Mutating a nanobody against a Domibacillus PqqD family protein

The surface covered by this nanobody was largely acidic, made up of strand edges, loops and helices with some hydrophobic side chains among them. The target was a PqqD family protein from an unclassified Domibacillus. All structures and binding outcomes here were computed, and none was measured.

Target sequence: MTTYVRKSEADAVELDGEWIILNMEQYTVTTINEVGGFCWELLRDKQTPESIAQAVMKEYDTQGRAVEADIEEFLAHLSRCELVDYERE

Starting nanobody: QVQLVESGGGLVQAGGSLRLSCAASGISVRLSTMAWYRQDPGKQRALVARILIKGKTFYDDSVKGRFTISRDNAKNTVHLQMNSLKPEDTAVYYCNARPMLKQVGYWGQGTQVTVSS

Folding the sequences together gives this model.
């Protein structure tokens, strides 16, 4: 089970329905969409892909569409951009 | 396989109207952030209008009050109603879809809008 939490040096602003995440240590910019922004707010606290997927399915009424694989891909993207810390347990 | 097919472009006199349509297959318009972009020769694509999954809309300042983005979830389509057209609105217009958490958006092939004075 892997948990994720956003890095303290990363911060975000919303612009025109997209989120711009700044890594203040690497001086990089990453853009994510509205659902990514919702997930980014959850990542203030430690989360698993499963806990994020459950929150997304509830908030956006996915009508039973499973989103866990999309969440894992998204978290992997954030990790490659050095925006989250993760911990395998 | 994702496809976005734009239609509704063409030649129109200044002050006229056009309605662009984007038919989507392979994705759900209801669960995607949808947008229209324009591209001028030699320039990058620029946002014209965006509609979020929850329905909130955003517009470039140059089109506010003249253009309206909307979607029809039952038909899996997105529209751009373009009123009070000006010659500077001449461009290729592209439909863009970003399903939920996908990092890569999908693009249509574009539709030409030409506004004559």

Numbering runs sequentially along each chain and follows no antibody scheme. Mutated residues are the binder's, and the partners they touch are the target's. Each design was built on and compared with the working design, the best one up to that point.

1. R98->Y replaced a CDR3 arginine that formed a salt bridge with target E18. Binding after this mutation was predicted to be about unchanged. The tyrosine rested against N33 instead, suggesting that the bridge was replaceable. The starting sequence remained the working design.

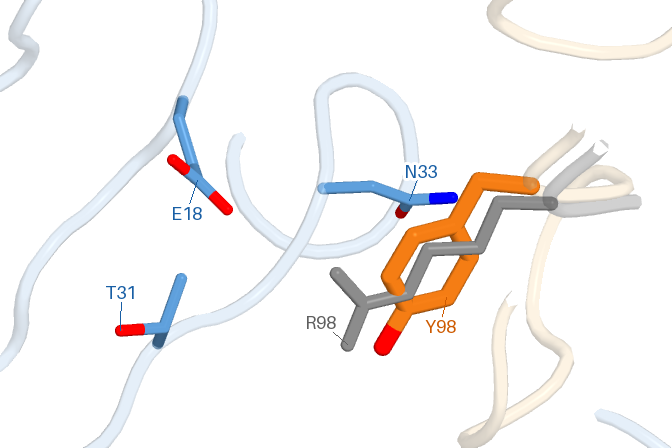
R98->Y near target E18, T31 and N33, with the old side chain in gray, the new one in orange and target residues in blue. Only one of the repeated predictions is pictured each time, with dashes for its possible hydrogen bonds; only those that persist from model to model count as bonds in the text.

2. L31->Q changed a CDR1 leucine that grazed target Y60 and R65, while R98->Q removed the bridge to E18. In the model, the pair made the binder stickier. Q31 hydrogen-bonded to the D61 backbone and lay against Q63, whereas Q98 made little contact. An amide may suit that polar loop better than leucine, though neither mutation was tested alone. This became the working design.

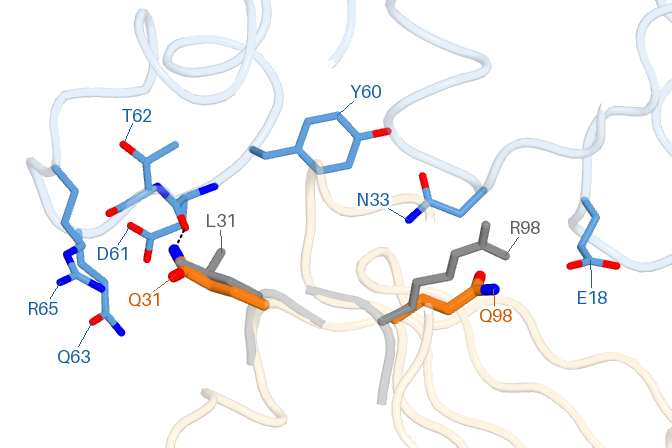
L31->Q and R98->Q with target E18, N33 and the loop around D61.

3. L52->H and I53->K altered CDR2, where L52 lay against target G17 and E34, and I53 against E34 and Y60. The binder ended up with worse predicted binding. The new side chains hydrogen-bonded to the backbones of G17 and Y60, respectively, but position 53 no longer packed against E34. The polar gains perhaps failed to repay the loss of hydrophobic cover. Both were dropped.

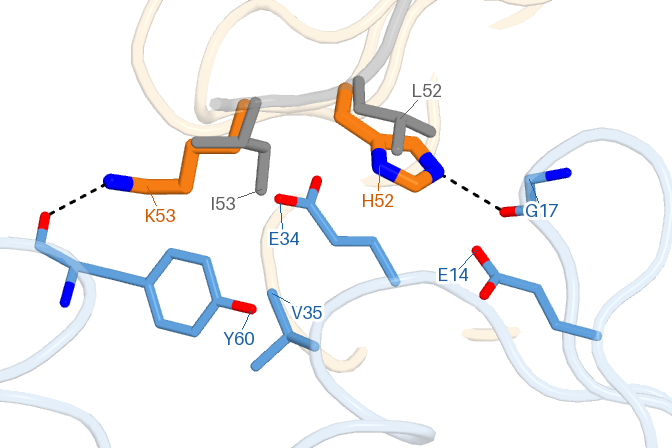
L52->H and I53->K with target G17, E34 and Y60.

4. T33->Y replaced a CDR1 hydrogen bond partner of target E34, and M100->F replaced a CDR3 methionine nestled against V35, Y60 and T62. Predicted binding fell. F100 reached further, to V56 and R65, while Y33 leaned on N33 and E34 without the hydrogen bond. Either that loss or the added bulk could have been responsible, and neither mutation was kept.

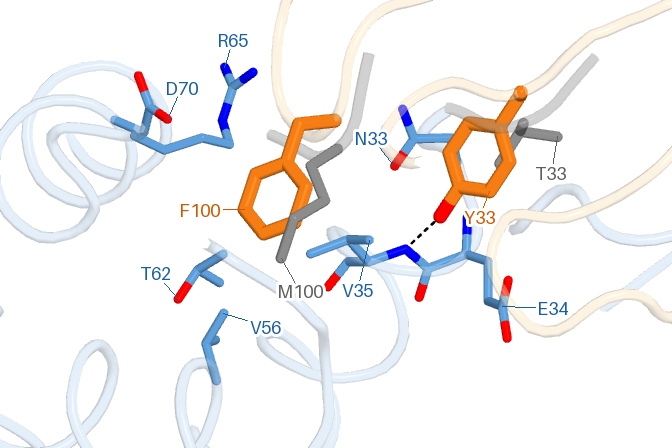
T33->Y and M100->F with target N33, E34, V35 and V56.

5. F58->L shrank a CDR2 residue covering target D16 and G17, and P99->G replaced a CDR3 proline whose backbone hydrogen-bonded to N33. Together they left the modelled binder less sticky. G99 preserved the bond, but L58 reached only D16. Thinner coverage of the turn or a floppier CDR3 could explain the decline. The working design stood.

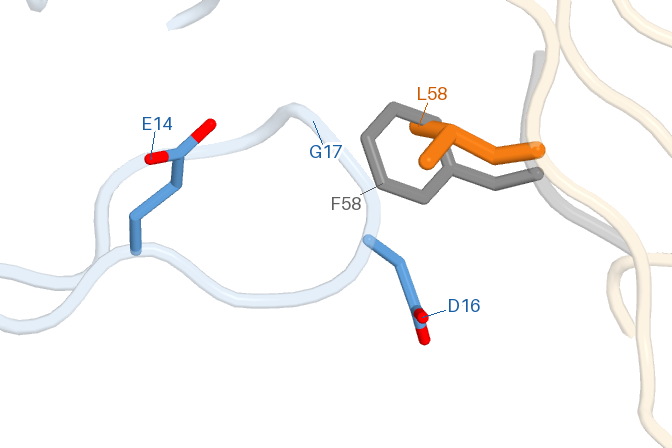
F58->L with target E14, D16 and G17.

6. K54->Y removed a CDR2 lysine that formed a salt bridge with target E59, lay against Y60 and bonded through its backbone to E34. The binder was predicted to bind far worse. Tyrosine still touched Y60 and hydrogen-bonded to E59, but the bridge and the E34 bond were gone. A neutral side chain was apparently a poor substitute beside this glutamate, and it was discarded.

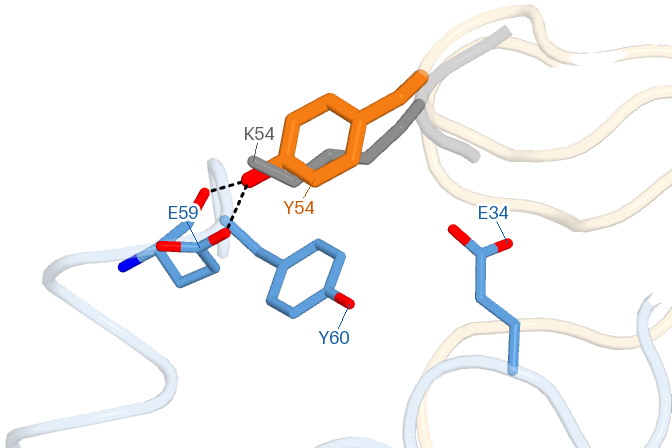
K54->Y with target E34, E59 and Y60.

7. K54->M removed the same bridge to target E59, and K102->P replaced a CDR3 lysine that bridged to D70 and E73 and made a backbone hydrogen bond to N33. Computed binding was reduced. M54 retained the E34 bond and Y60 contact, while P102 merely rested on E73. Proline has no backbone NH to donate, and losing two positive charges against an acidic surface probably hurt. Neither was carried forward.

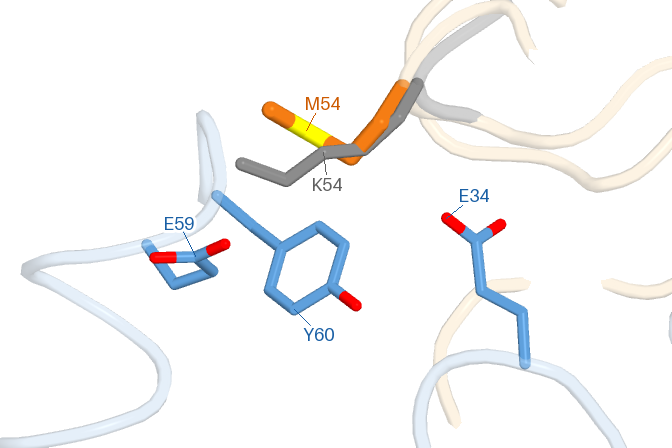
K54->M with target E34, E59 and Y60.

8. L52->R and F58->M changed two residues that touched target G17 and, respectively, E34 and D16. The model rendered this binder much less sticky. R52 gained a salt bridge with E14, yet both positions left G17, and the binder's R50 stopped packing against G17 and E18. The fit around the turn seemed to matter more than an extra charge pair. The pair was set aside.

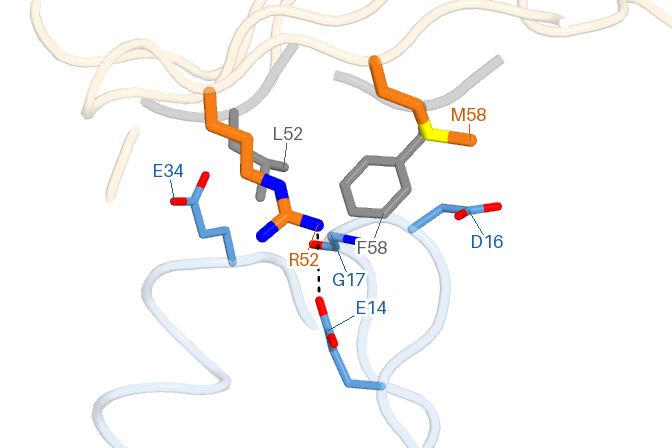
L52->R and F58->M with target E14, D16, G17 and E34.

9. L52->A and F58->N put smaller residues at those same positions over target G17. Predicted binding came out worse. A52 hardly reached E34, N58 touched only D16, and the binder's framework residue L47 lost D16. Glycine leaves its backbone exposed, and large hydrophobic neighbours probably covered it better. The working design did not change.

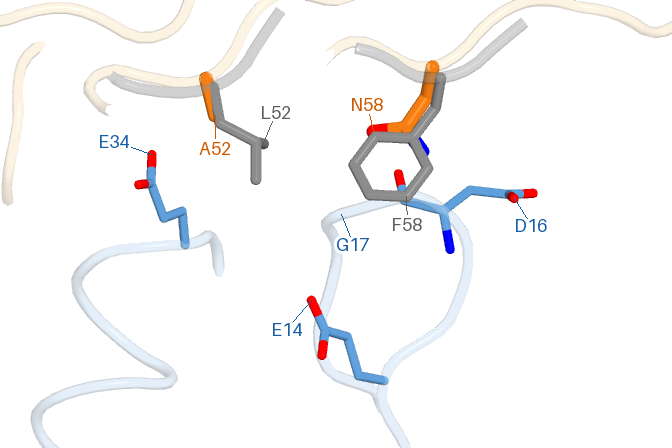
L52->A and F58->N with target E14, D16, G17 and E34.

10. K102->R exchanged the lysine bridging to target D70 and E73 for another positive residue. Binding after this mutation was predicted to improve. R102 kept the D70 bridge and the N33 backbone bond, though not the E73 bridge, and the binder's L101 gained contact with C39 and F74. Arginine's broad charged group may have seated CDR3 better, but the contacts alone did not settle the reason. This became the working design.

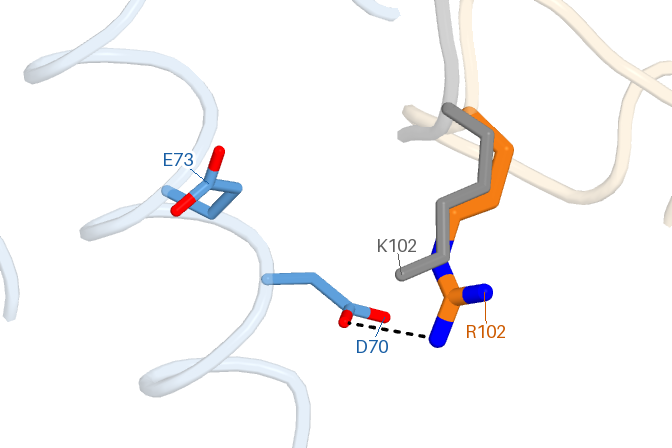
K102->R with target D70 and E73.

11. R50->H replaced a CDR2 arginine that bridged to target E18 and hydrogen-bonded to the D16 backbone, while L52->R replaced the leucine on G17 and E34. Modelled stickiness dropped sharply. H50 only brushed D16, and although R52 took over the backbone bond, nothing restored the E18 bridge. Moving the charge along the loop apparently could not reproduce the original fit. Both were rejected.

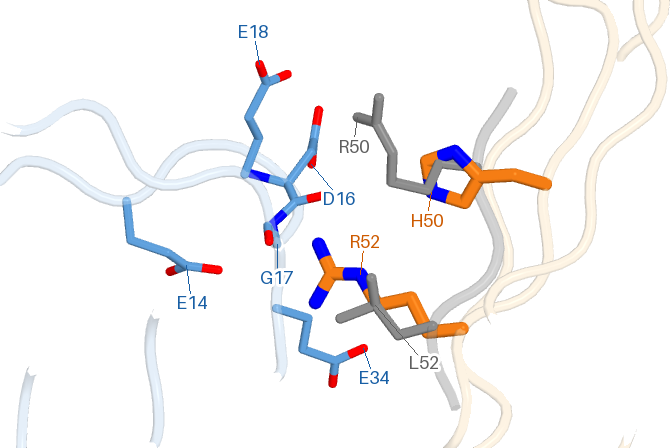
R50->H and L52->R with target D16, G17, E18 and E34.

12. T33->R lengthened the small residue that hydrogen-bonded to target E34. The binder ended up with far worse predicted binding. Despite its complementary charge, R33 scarcely touched E18 or E34. As with tyrosine in design 4, the hydrogen bond vanished, suggesting that this spot needed a short polar side chain. Threonine stayed.

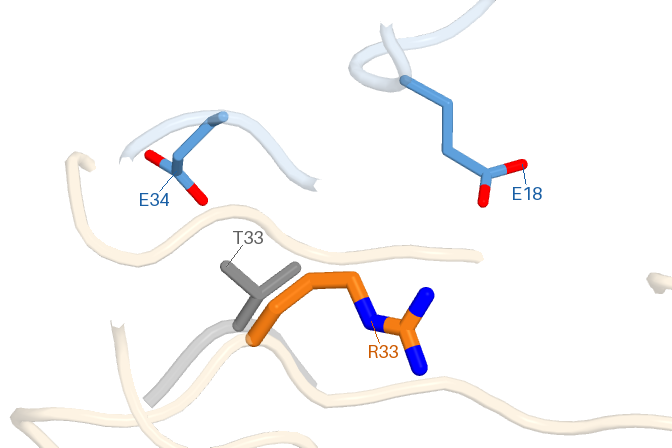
T33->R with target E18 and E34.

13. Q98->S and P99->E changed a glutamine that only skimmed target N33 and a proline that now had no consistent contact. Predicted binding rose. S98 hydrogen-bonded to N33 and E99 formed a salt bridge with R65, while the binder's M100 added contacts with V35 and R65. Two underused positions had found polar partners, a plausible explanation although their shares could not be separated. This became the working design.

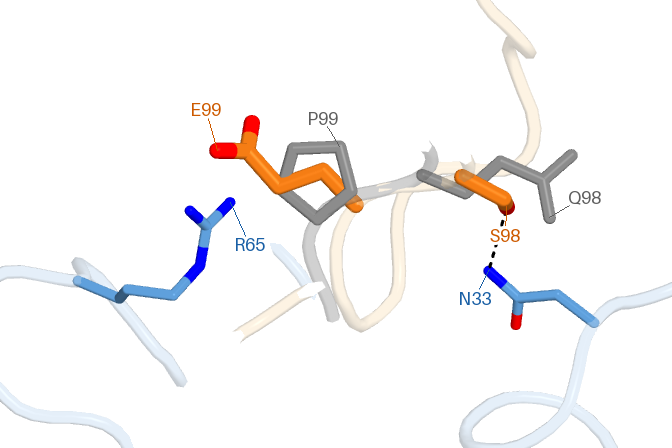
Q98->S and P99->E with target N33 and R65.

14. I53->L altered the residue against target E34 and Y60, and Q103->V replaced a CDR3 glutamine that touched I32 and F74 and hydrogen-bonded to N33. In the model, the binder was about as sticky as before. L53 held its contacts and added V35, while V103 traded its partners for H77. New hydrophobic contact may have offset the lost hydrogen bonds. Neither mutation was adopted.

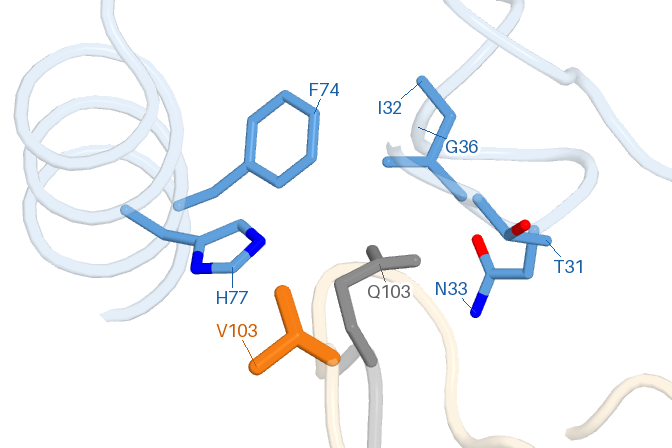
Q103->V with target I32, N33, F74 and H77.

15. I53->R placed a charge where isoleucine lay against target E34 and Y60. The binder was expected to bind far worse. R53 kept its backbone bond to E34 and still touched Y60, but stopped packing against E34 and formed no salt bridge. Together with the lysine and leucine designs, this suggested a preference for hydrophobic side chains here. Isoleucine was retained.

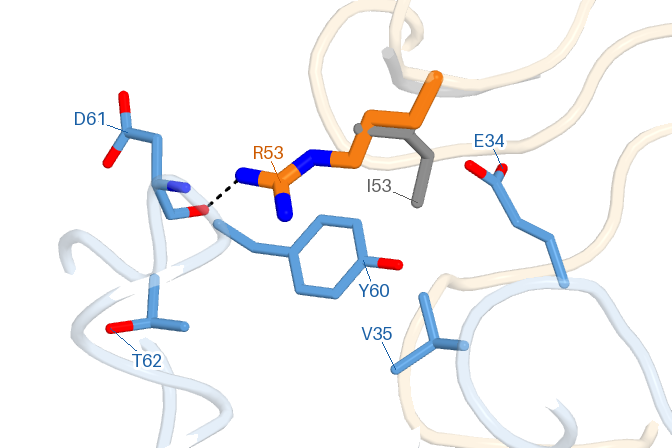
I53->R with target E34, V35, Y60 and D61.

16. R50->P removed the arginine that bridged to target E18, bonded to the D16 backbone and lay against G17. Predicted binding was greatly reduced. P50 barely reached D16, and the binder's L47 and F58 lost D16 and G17, respectively. As with histidine, the missing reach and charge probably loosened this whole patch, and proline may also have strained the backbone. It was not kept.

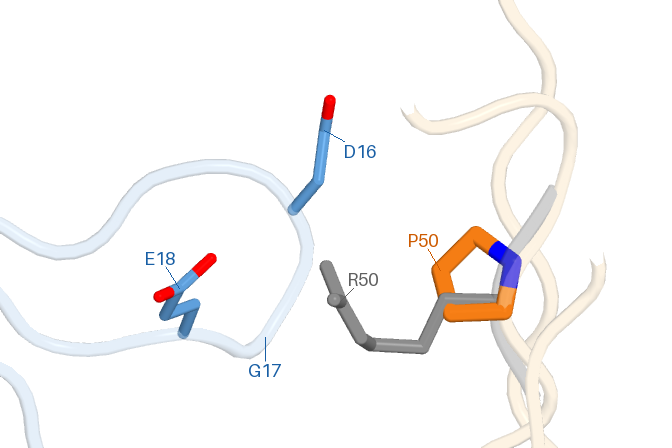
R50->P with target D16, G17 and E18.

Design 13 was the best overall, carrying L31->Q, R98->S, P99->E and K102->R relative to the start. It was predicted to bind far better than the starting nanobody, with a confidently modelled interface.

Final nanobody: QVQLVESGGGLVQAGGSLRLSCAASGISVRQSTMAWYRQDPGKQRALVARILIKGKTFYDDSVKGRFTISRDNAKNTVHLQMNSLKPEDTAVYYCNASEMLRQVGYWGQGTQVTVSS

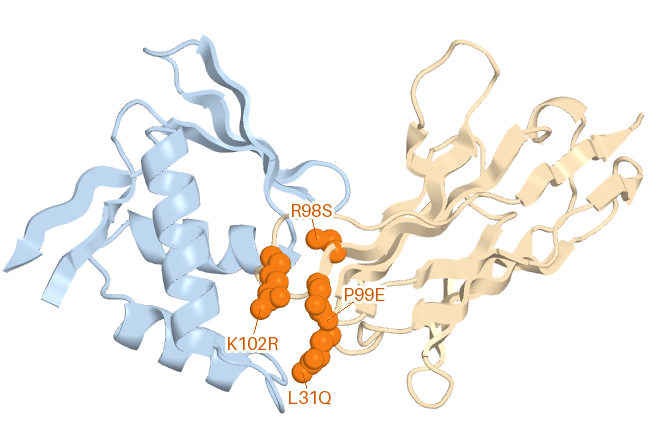
The final complex, with the target in pale blue, the binder in pale orange and side chains that differ from the start as orange spheres.

For this target, the predictions favored positive charges at particular binder positions: R50 facing target E18, K54 facing E59 and R102 facing D70. They favored a short hydrogen-bonding residue at binder position 33 for E34, and hydrophobic cover from L52, F58 and I53 over the target's G17 turn, E34 and Y60. The binder's M100 and L101 sat against the hydrophobic patch around V35, though L101 was never varied. In paired mutations, the predictions also favored glutamine at 31 for the target's D61 loop, serine at 98 for N33 and glutamate at 99 for R65.

They disfavored removing the charge at binder positions 50 or 54, bulky residues at 33, and designs that uncovered target G17. Acidity alone was a poor reason to add arginine: every design placing it at 33, 52 or 53 was predicted to bind far worse.